The target was cerato-platanin from Serpula lacrymans var. lacrymans: MKYLSFLATLIIFTTPALSQYNAYFNPLNTAPYDDPVFPTSTVRCSQYLANKGYRTFADIPTFPNIGGFVNMTDATCGTCWKMTRVGGNETLVVAMIDGIGEGSPNTVTFDLSHSTMVSLGSYAIDLAVNAKQVKPSFCGL

The starting design was a 68-residue minibinder: MRSLAETKAIFERLYERTGEPVFRFAVVLHKKYKSEKELRRAIREYLSTPESPEEVEEFLEALLAASQ

Folding the sequences together gives this model.
């Protein structure tokens, strides 16, 4: 009787050809994205959030993993972003629900909740992330 | 756009709710600096290096001691 052994599936980690971005917890411009009861009517994407029935930040499925763009053109409300700290291994999805300033799309920069920054591995106010936009359904949107 | 006073009040509530030192630090910076330009510079200087909540508290205590 011959012993048949099938090899375990080799999982090859490939780094996607992702852009690196700066991410901040910014005490000047960050809305209180960590506050579960803060009203969504005060952020740039308030109409999008109201249409979804999200009245407070805790209603957003990825809360507390939410944020906004420091600079943006064209509203990008309800976009979902898969993020990992450069040099880290914790990957999470973050819903973008705010746009703080106006700017060139070439200056994509994230302004995240403190909880998101800690989950990515940083207590500092900034870090570099590898990120790409993914389907909104990955954020439960 | 939220004013600096509204932003400070938000961080006061976040500190009361969570106890996270970064929110208390943000409140102290907002009390100390009057302009957005000065505040932005101070935030960058004091909050870009900590790797733990304990380091945030150390920087805060140093700032408070210097502000006497």
């Amino acid at each position: 009787m011959k012993y048949l052994s099938f090899l375990a599936t080799l999982i090859i980690f490939t780094t996607p050809a992702l852009s690196q971005y700066n991410a901040y917890f910014n005490p000047l411009n960050t809305a209180p994205y960590d506050d579960p009861v803060f009203p969504t009517s005060t952020v740039r994407c308030s109409q999008y959030l109201a249409n979804k029935g999200y009245r407070t930040f805790a209603d957003i499925p990825t809360f507390p993993n939410i944020g906004g763009f420091v600079n943006m053109t064209d509203a990008t409300c309800g976009t979902c972003w898969k993020m990992t700290r450069v040099g880290g291994n914790e990957t999470l999805v973050v819903a973008m629900i705010d746009g703080i300033g106006e700017g060139s799309p070439n200056t994509v920069t994230f302004d995240l909740s403190h909880s998101t920054m800690v989950s990515l591995g940083s207590y500092a106010i900034d870090l570099a992330v590898n990120a790409k936009q993914v389907k909104p359904s990955f954020c439960g949107l | 756009m939220r004013s600096l006073a509204e932003t400070k009040a938000i961080f006061e509530r976040l500190y009361e709710r969570t106890g996270e030192p970064v929110f208390r630090f943000a409140v102290v910076l907002h009390k100390k600096y009057k302009s957005e330009k000065e505040l932005r510079r101070a935030i960058r200087e004091y909050l870009s290096t900590p790797e733990s909540p304990e380091e945030v508290e150390e920087f805060l205590e140093a700032l408070l001691a210097a502000s006497q």

The site comprised an exposed stretch of the target from Phe25 to Phe38, together with His114 and a loop bearing Tyr123, Ala124 and Ile125. The binder laid its first two helices against the former stretch, while its third helix and the following turn reached the loop. All structures and outcomes described here came from computation, and none was measured. Each mutant was built on the best design so far, the incumbent, and compared with it.

After tyrosine in place of Arg17, glutamate in place of Val22 and serine in place of Glu51, the binder was predicted to bind more loosely. Arg17 had formed a salt bridge with the target's Asp35, and Val22 had rested on its Phe25 and His114. Losing an ion pair or placing a charge against those rings could have been costly, but the mutant gave no reliable pose to examine.

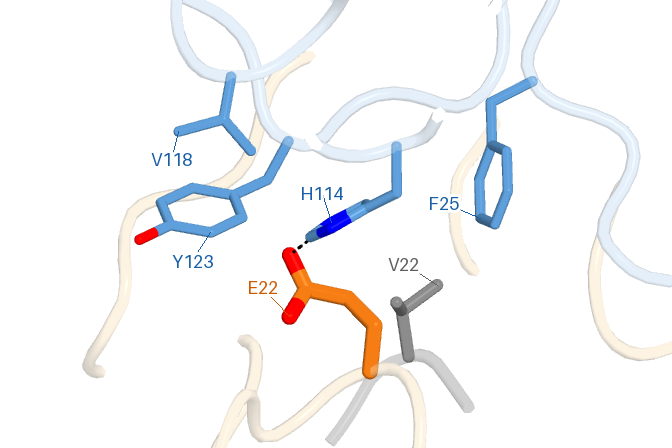
Glutamate in place of Val22 near the target's Phe25, His114, Val118 and Tyr123, with the old side chain gray, the new one orange and target residues blue. Here and below, any dashes link polar atoms that lie close in one sampled model; the text goes by what most predictions agree on, which may be fewer bonds.

Modelling tryptophan in place of Ser52 suggested poorer binding. The loop serine had only grazed the target's Tyr123, and the mutant could not be placed with confidence. The large indole may have been hard to accommodate in this turn.

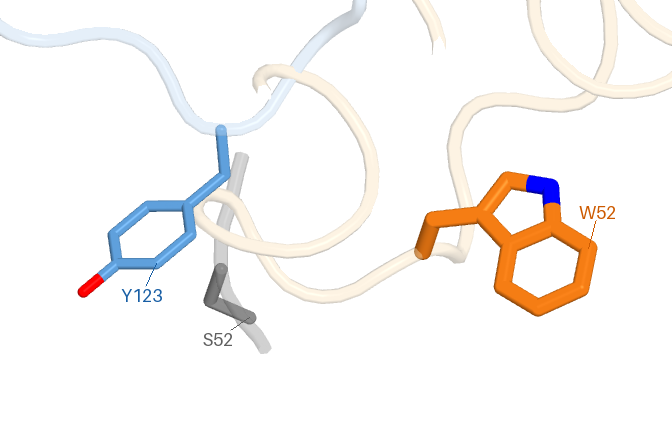
Tryptophan in place of Ser52, laid onto the earlier pose beside the target's Tyr123.

With phenylalanine in place of Glu51, the binder underperformed the incumbent in prediction, and its pose was again uncertain. The glutamate had lightly touched the target's Arg85 and Tyr123, partly polar surroundings that perhaps suited a rigid, nonpolar ring poorly.

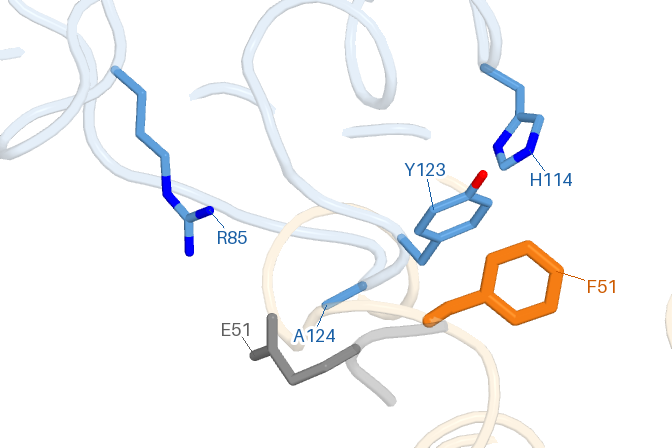
Phenylalanine in place of Glu51, laid onto the earlier pose near the target's Arg85, His114, Tyr123 and Ala124.

The mutant with tyrosine in place of Phe11 and alanines in place of Pro50 and Pro53 was predicted to bind tighter, and became the incumbent. Phe11, in the first helix, had lain on the target's Phe25 and Pro27. Tyrosine lay on Pro27 and Pro32 and added a hydrogen bond to the backbone of Asn29, as its hydroxyl allows. The binder's Ala50 lost the proline's backbone bond to the target's Ala124, while Ala53 kept the contact with Tyr123. No substitution could be credited alone.

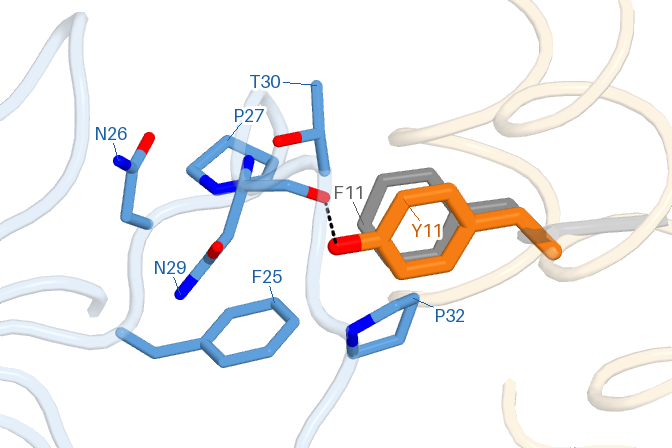
Tyrosine in place of Phe11 among the target's Phe25, Asn26, Pro27, Asn29, Thr30 and Pro32.

Asparagine in place of Thr7, aspartate in place of Glu20 and threonine in place of Ser52 raised the predicted affinity, and all three were carried forward. Thr7 had leaned on the target's Thr30, whereas asparagine hydrogen-bonded to the backbone of Pro27. Glu20 had simply touched the target's His114, but the shorter aspartate hydrogen-bonded to both His114 and Tyr123. The binder's Thr52 stayed peripheral, so the new polar contacts were the likelier, though unisolated, cause.

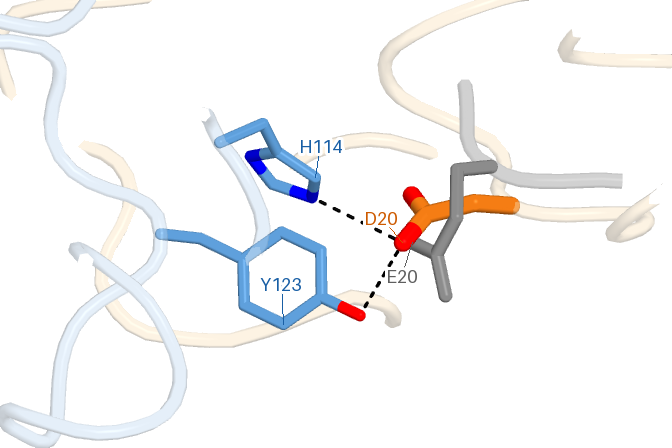
Aspartate in place of Glu20 beside the target's His114 and Tyr123.

After arginine in place of Glu51, the binder was expected to bind about as before, and the incumbent stood. By now the glutamate made a salt bridge with the target's Arg85, a hydrogen bond to Ser122 and a backbone bond to Tyr123. Arginine merely brushed Tyr123 and Ala124. A new backbone bond between the binder's Val22 and the target's Tyr123 may have compensated, but the salt bridge appeared dispensable.

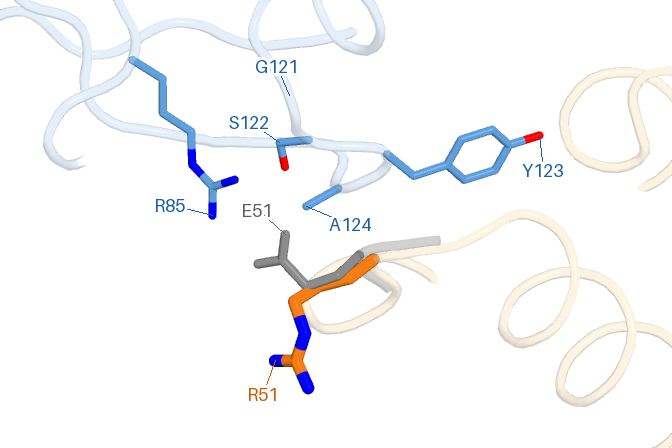
Arginine in place of Glu51 near the target's Arg85, Gly121, Ser122, Tyr123 and Ala124.

Modelling tyrosine in place of Arg17, this time alone, pointed to poorer binding. The arginine had paired with the target's Asp35 and touched Pro36, while tyrosine found no lasting contact. A flexible cation probably suited this acidic edge better than a neutral ring.

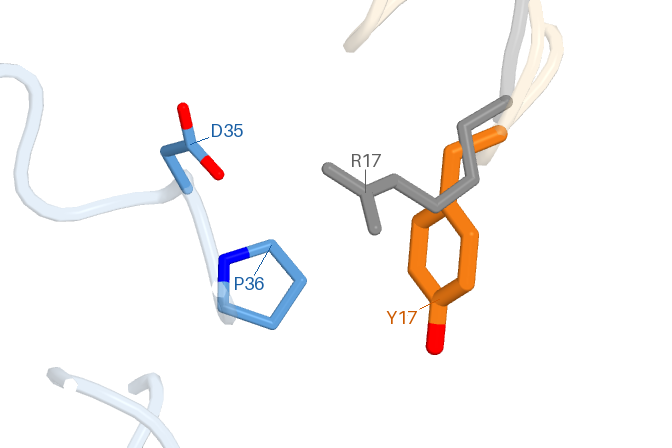
Tyrosine in place of Arg17 near the target's Asp35 and Pro36.

With tyrosine in place of Arg2, lysine in place of Arg44 and isoleucine in place of Ala53, the binder fell far below the incumbent in predicted binding. Arg2 had hydrogen-bonded to the target's backbone at Leu28 and Asn29; tyrosine lay instead on Phe38 and Thr42. Lysine loosened the arginine's contact with the target's Ile125, and isoleucine still met Tyr123. The binder's first helix also lost contacts with the target's Ala31 and Asp34, suggesting a disturbed seating whose cause was not isolated.

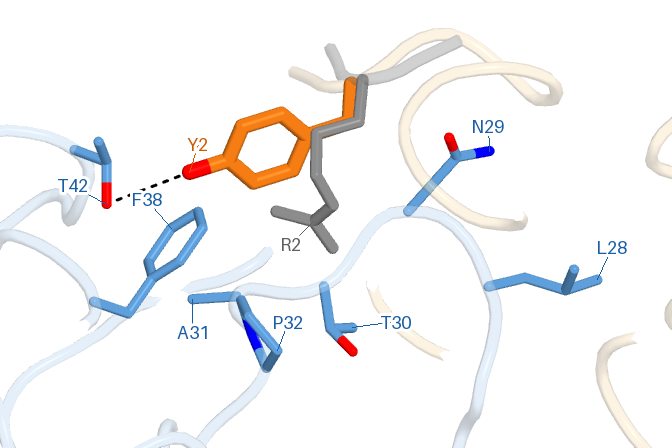
Tyrosine in place of Arg2, with the target's Leu28 through Pro32, Phe38 and Thr42.

The mutant with leucine in place of Ile10, tyrosine in place of Leu14 and alanine in place of Val56 was predicted to bind far more weakly. Ile10 had fitted against the target's Ala31, Pro32 and Phe38, Leu14 against Asp34 and Asp35, and Val56 against Tyr123. No dependable pose emerged, so disruption of these close fits remained an inference.

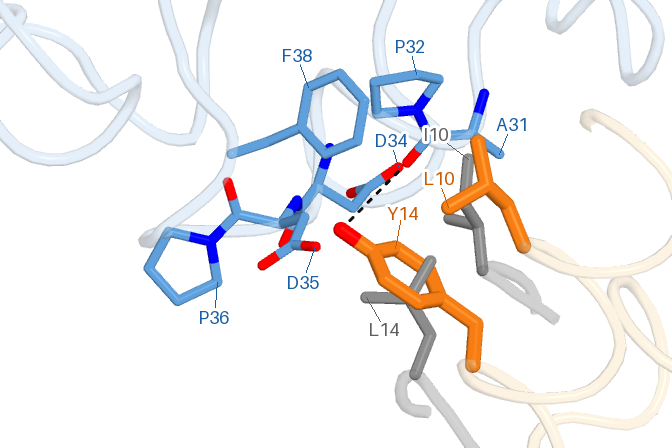
Tyrosine in place of Leu14 and leucine in place of Ile10, with the target's Ala31, Pro32, Asp34, Asp35, Pro36 and Phe38.

Phenylalanine in place of Tyr11, tyrosine in place of Arg17 and isoleucine in place of Leu39 lowered the predicted affinity. Tyr11 had touched the target's Phe25, Pro27 and Ala31 and hydrogen-bonded to the Pro27 backbone; phenylalanine kept only the packing on Pro27. Tyrosine at binder position 17 gave up the salt bridge, and isoleucine preserved the contact with the target's Leu28. Since the Arg17 substitution had been unfavorable alone, the missing hydroxyl's cost was uncertain.

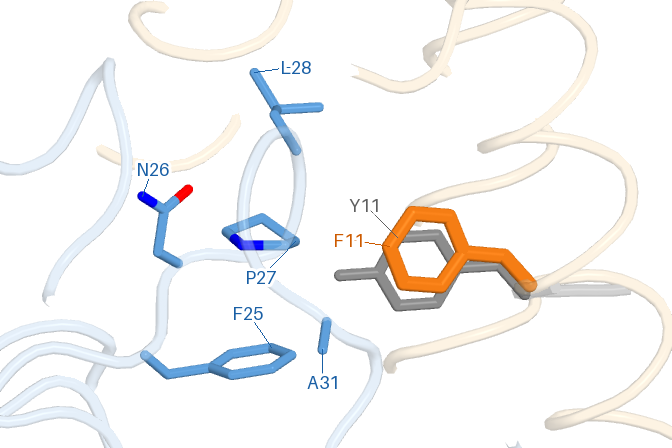
Phenylalanine in place of Tyr11 beside the target's Phe25, Asn26, Pro27, Leu28 and Ala31.

After phenylalanine in place of His30, the binder was predicted to bind tighter, and the substitution was kept. Histidine, in the second helix, had scarcely reached the target's Leu28, whereas phenylalanine covered both Pro27 and Leu28. A nonpolar ring probably matched these hydrocarbon side chains better. The gain came even though the binder's Arg17 lost its salt bridge, so that pairing was not essential.

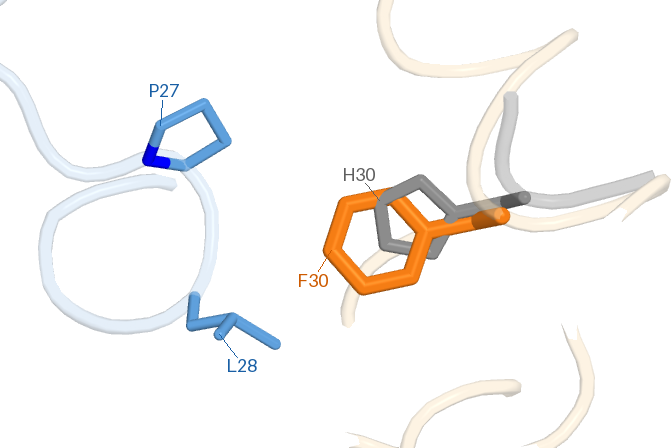
Phenylalanine in place of His30 beside the target's Pro27 and Leu28.

Modelling aspartate in place of Ser35 suggested essentially unchanged binding, and the serine stayed. Neither residue in this binder loop made a persistent contact with the target.

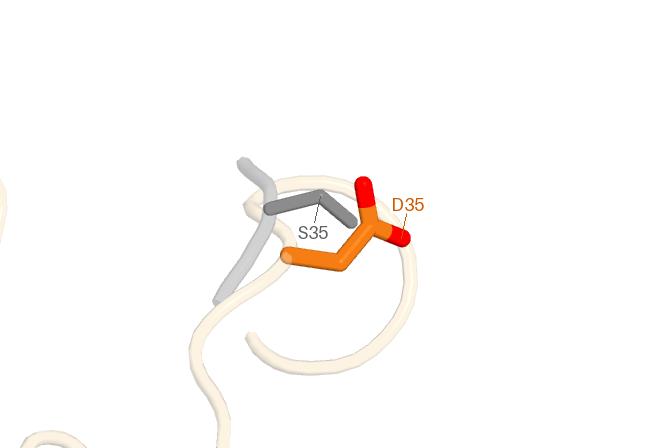
Aspartate in place of Ser35, with no target residue near enough to draw.

With leucine in place of Val22, asparagine in place of Glu51 and alanine in place of Val56, the binder underperformed the incumbent in prediction. Valine at 22 had touched the target's His114 and Tyr123; leucine traded Tyr123 for Phe25. Asparagine held none of the glutamate's contacts, and the binder's Ala50 also left the target's Tyr123, although Ala56 still reached it. A looser grip around that ring was a plausible shared cause.

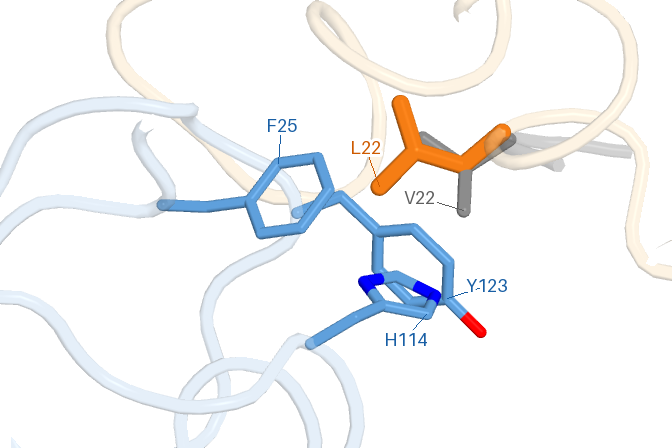
Leucine in place of Val22 among the target's Phe25, His114 and Tyr123.

The mutant with leucine in place of Ala26 was predicted to bind tighter and replaced the incumbent. Alanine, in the second helix, had no longer been making steady contact, while leucine reached the target's Phe25 and Pro27. Filling this nonpolar gap apparently outweighed the loss of contact between the binder's Phe30 and the target's Pro27.

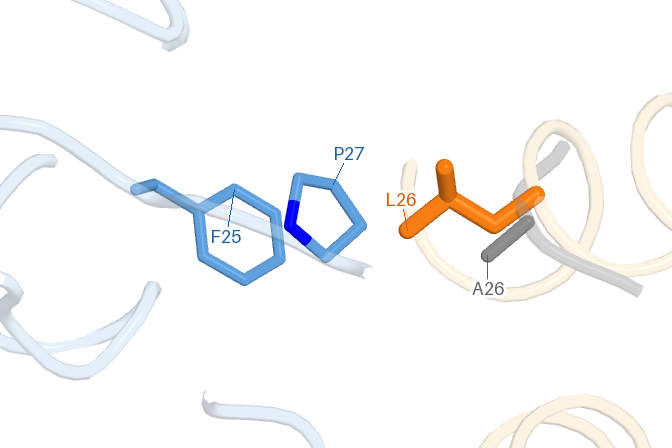
Leucine in place of Ala26 beside the target's Phe25 and Pro27.

Methionine in place of Leu29, lysine in place of Arg40 and valine in place of Ser67 left the predicted affinity about level, and none was adopted. Binder positions 29 and 67 made no sustained target contact before or after. Arg40, in the third helix, had hydrogen-bonded to the target's Asn26 and lain on Leu28, both of which lysine only skimmed.

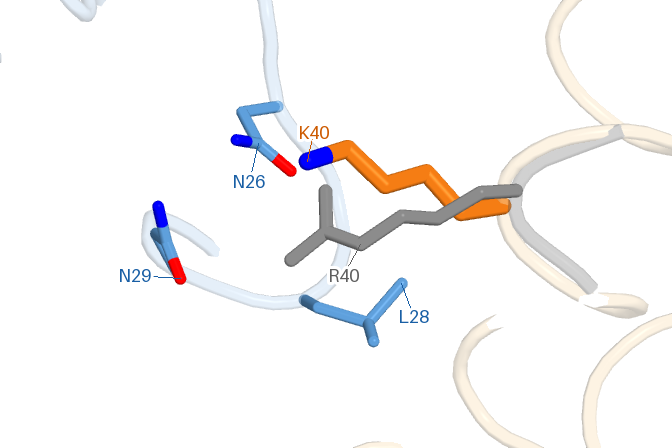
Lysine in place of Arg40 near the target's Asn26, Leu28 and Asn29.

After lysine in place of Arg40 alone, the binder was expected to bind much as before, and arginine was retained. Lysine lay on the target's Leu28 without bonding to Asn26, implying that this hydrogen bond contributed little.

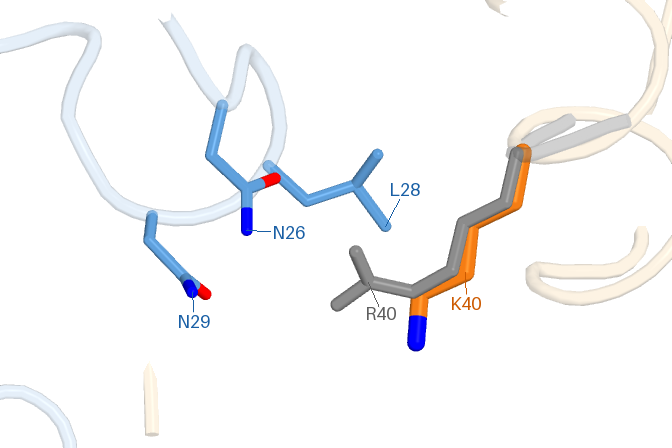
Lysine in place of Arg40 as a single substitution, with the target's Asn26, Leu28 and Asn29.

The best design overall was thus the Leu26 mutant, which also carried Asn7, Tyr11, Asp20, Phe30, Ala50, Thr52 and Ala53. It had a confidently modelled interface and was predicted to bind far better than the start: MRSLAENKAIYERLYERTGDPVFRFLVVLFKKYKSEKELRRAIREYLSTAETAEEVEEFLEALLAASQ

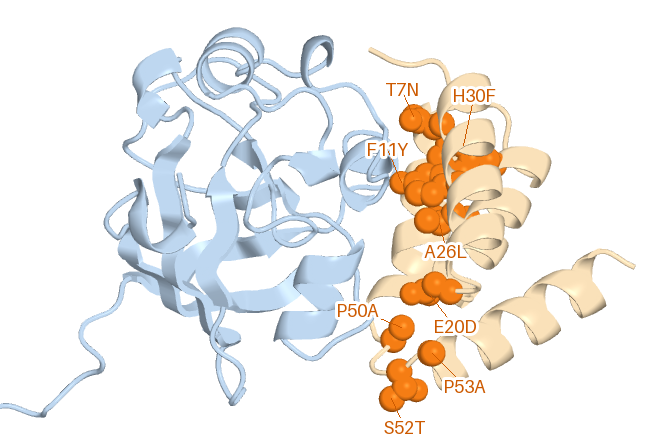
The final complex, with the target pale blue, the binder pale orange and side chains that differ from the start as orange spheres.

The predictions most clearly favored nonpolar cover for the target's Phe25, Pro27 and Leu28, supplied by leucine at binder position 26 and phenylalanine at 30. Less directly, they favored hydrogen-bonding side chains at binder positions 2, 7 and 11 for the target's exposed backbone from Pro27 to Asn29, and a short acid at 20 for His114 and Tyr123. Aliphatic binder residues completed the interface: Ile10 and Leu14 along the target's Ala31 to Phe38, Ile43 and Leu47 on its Ile125, and small side chains at 22, 50, 53 and 56 around its Tyr123.

Arginine was preferred to tyrosine at binder position 17, near the target's Asp35, although the binder's Arg13 ultimately supplied the salt bridge. Binder positions 40 and 51 tolerated other long, charged side chains. The predictions argued against tryptophan at 52 and phenylalanine at 51, and cautioned, from combined mutants only, against tyrosine at 2 or 14 and against replacing Val22.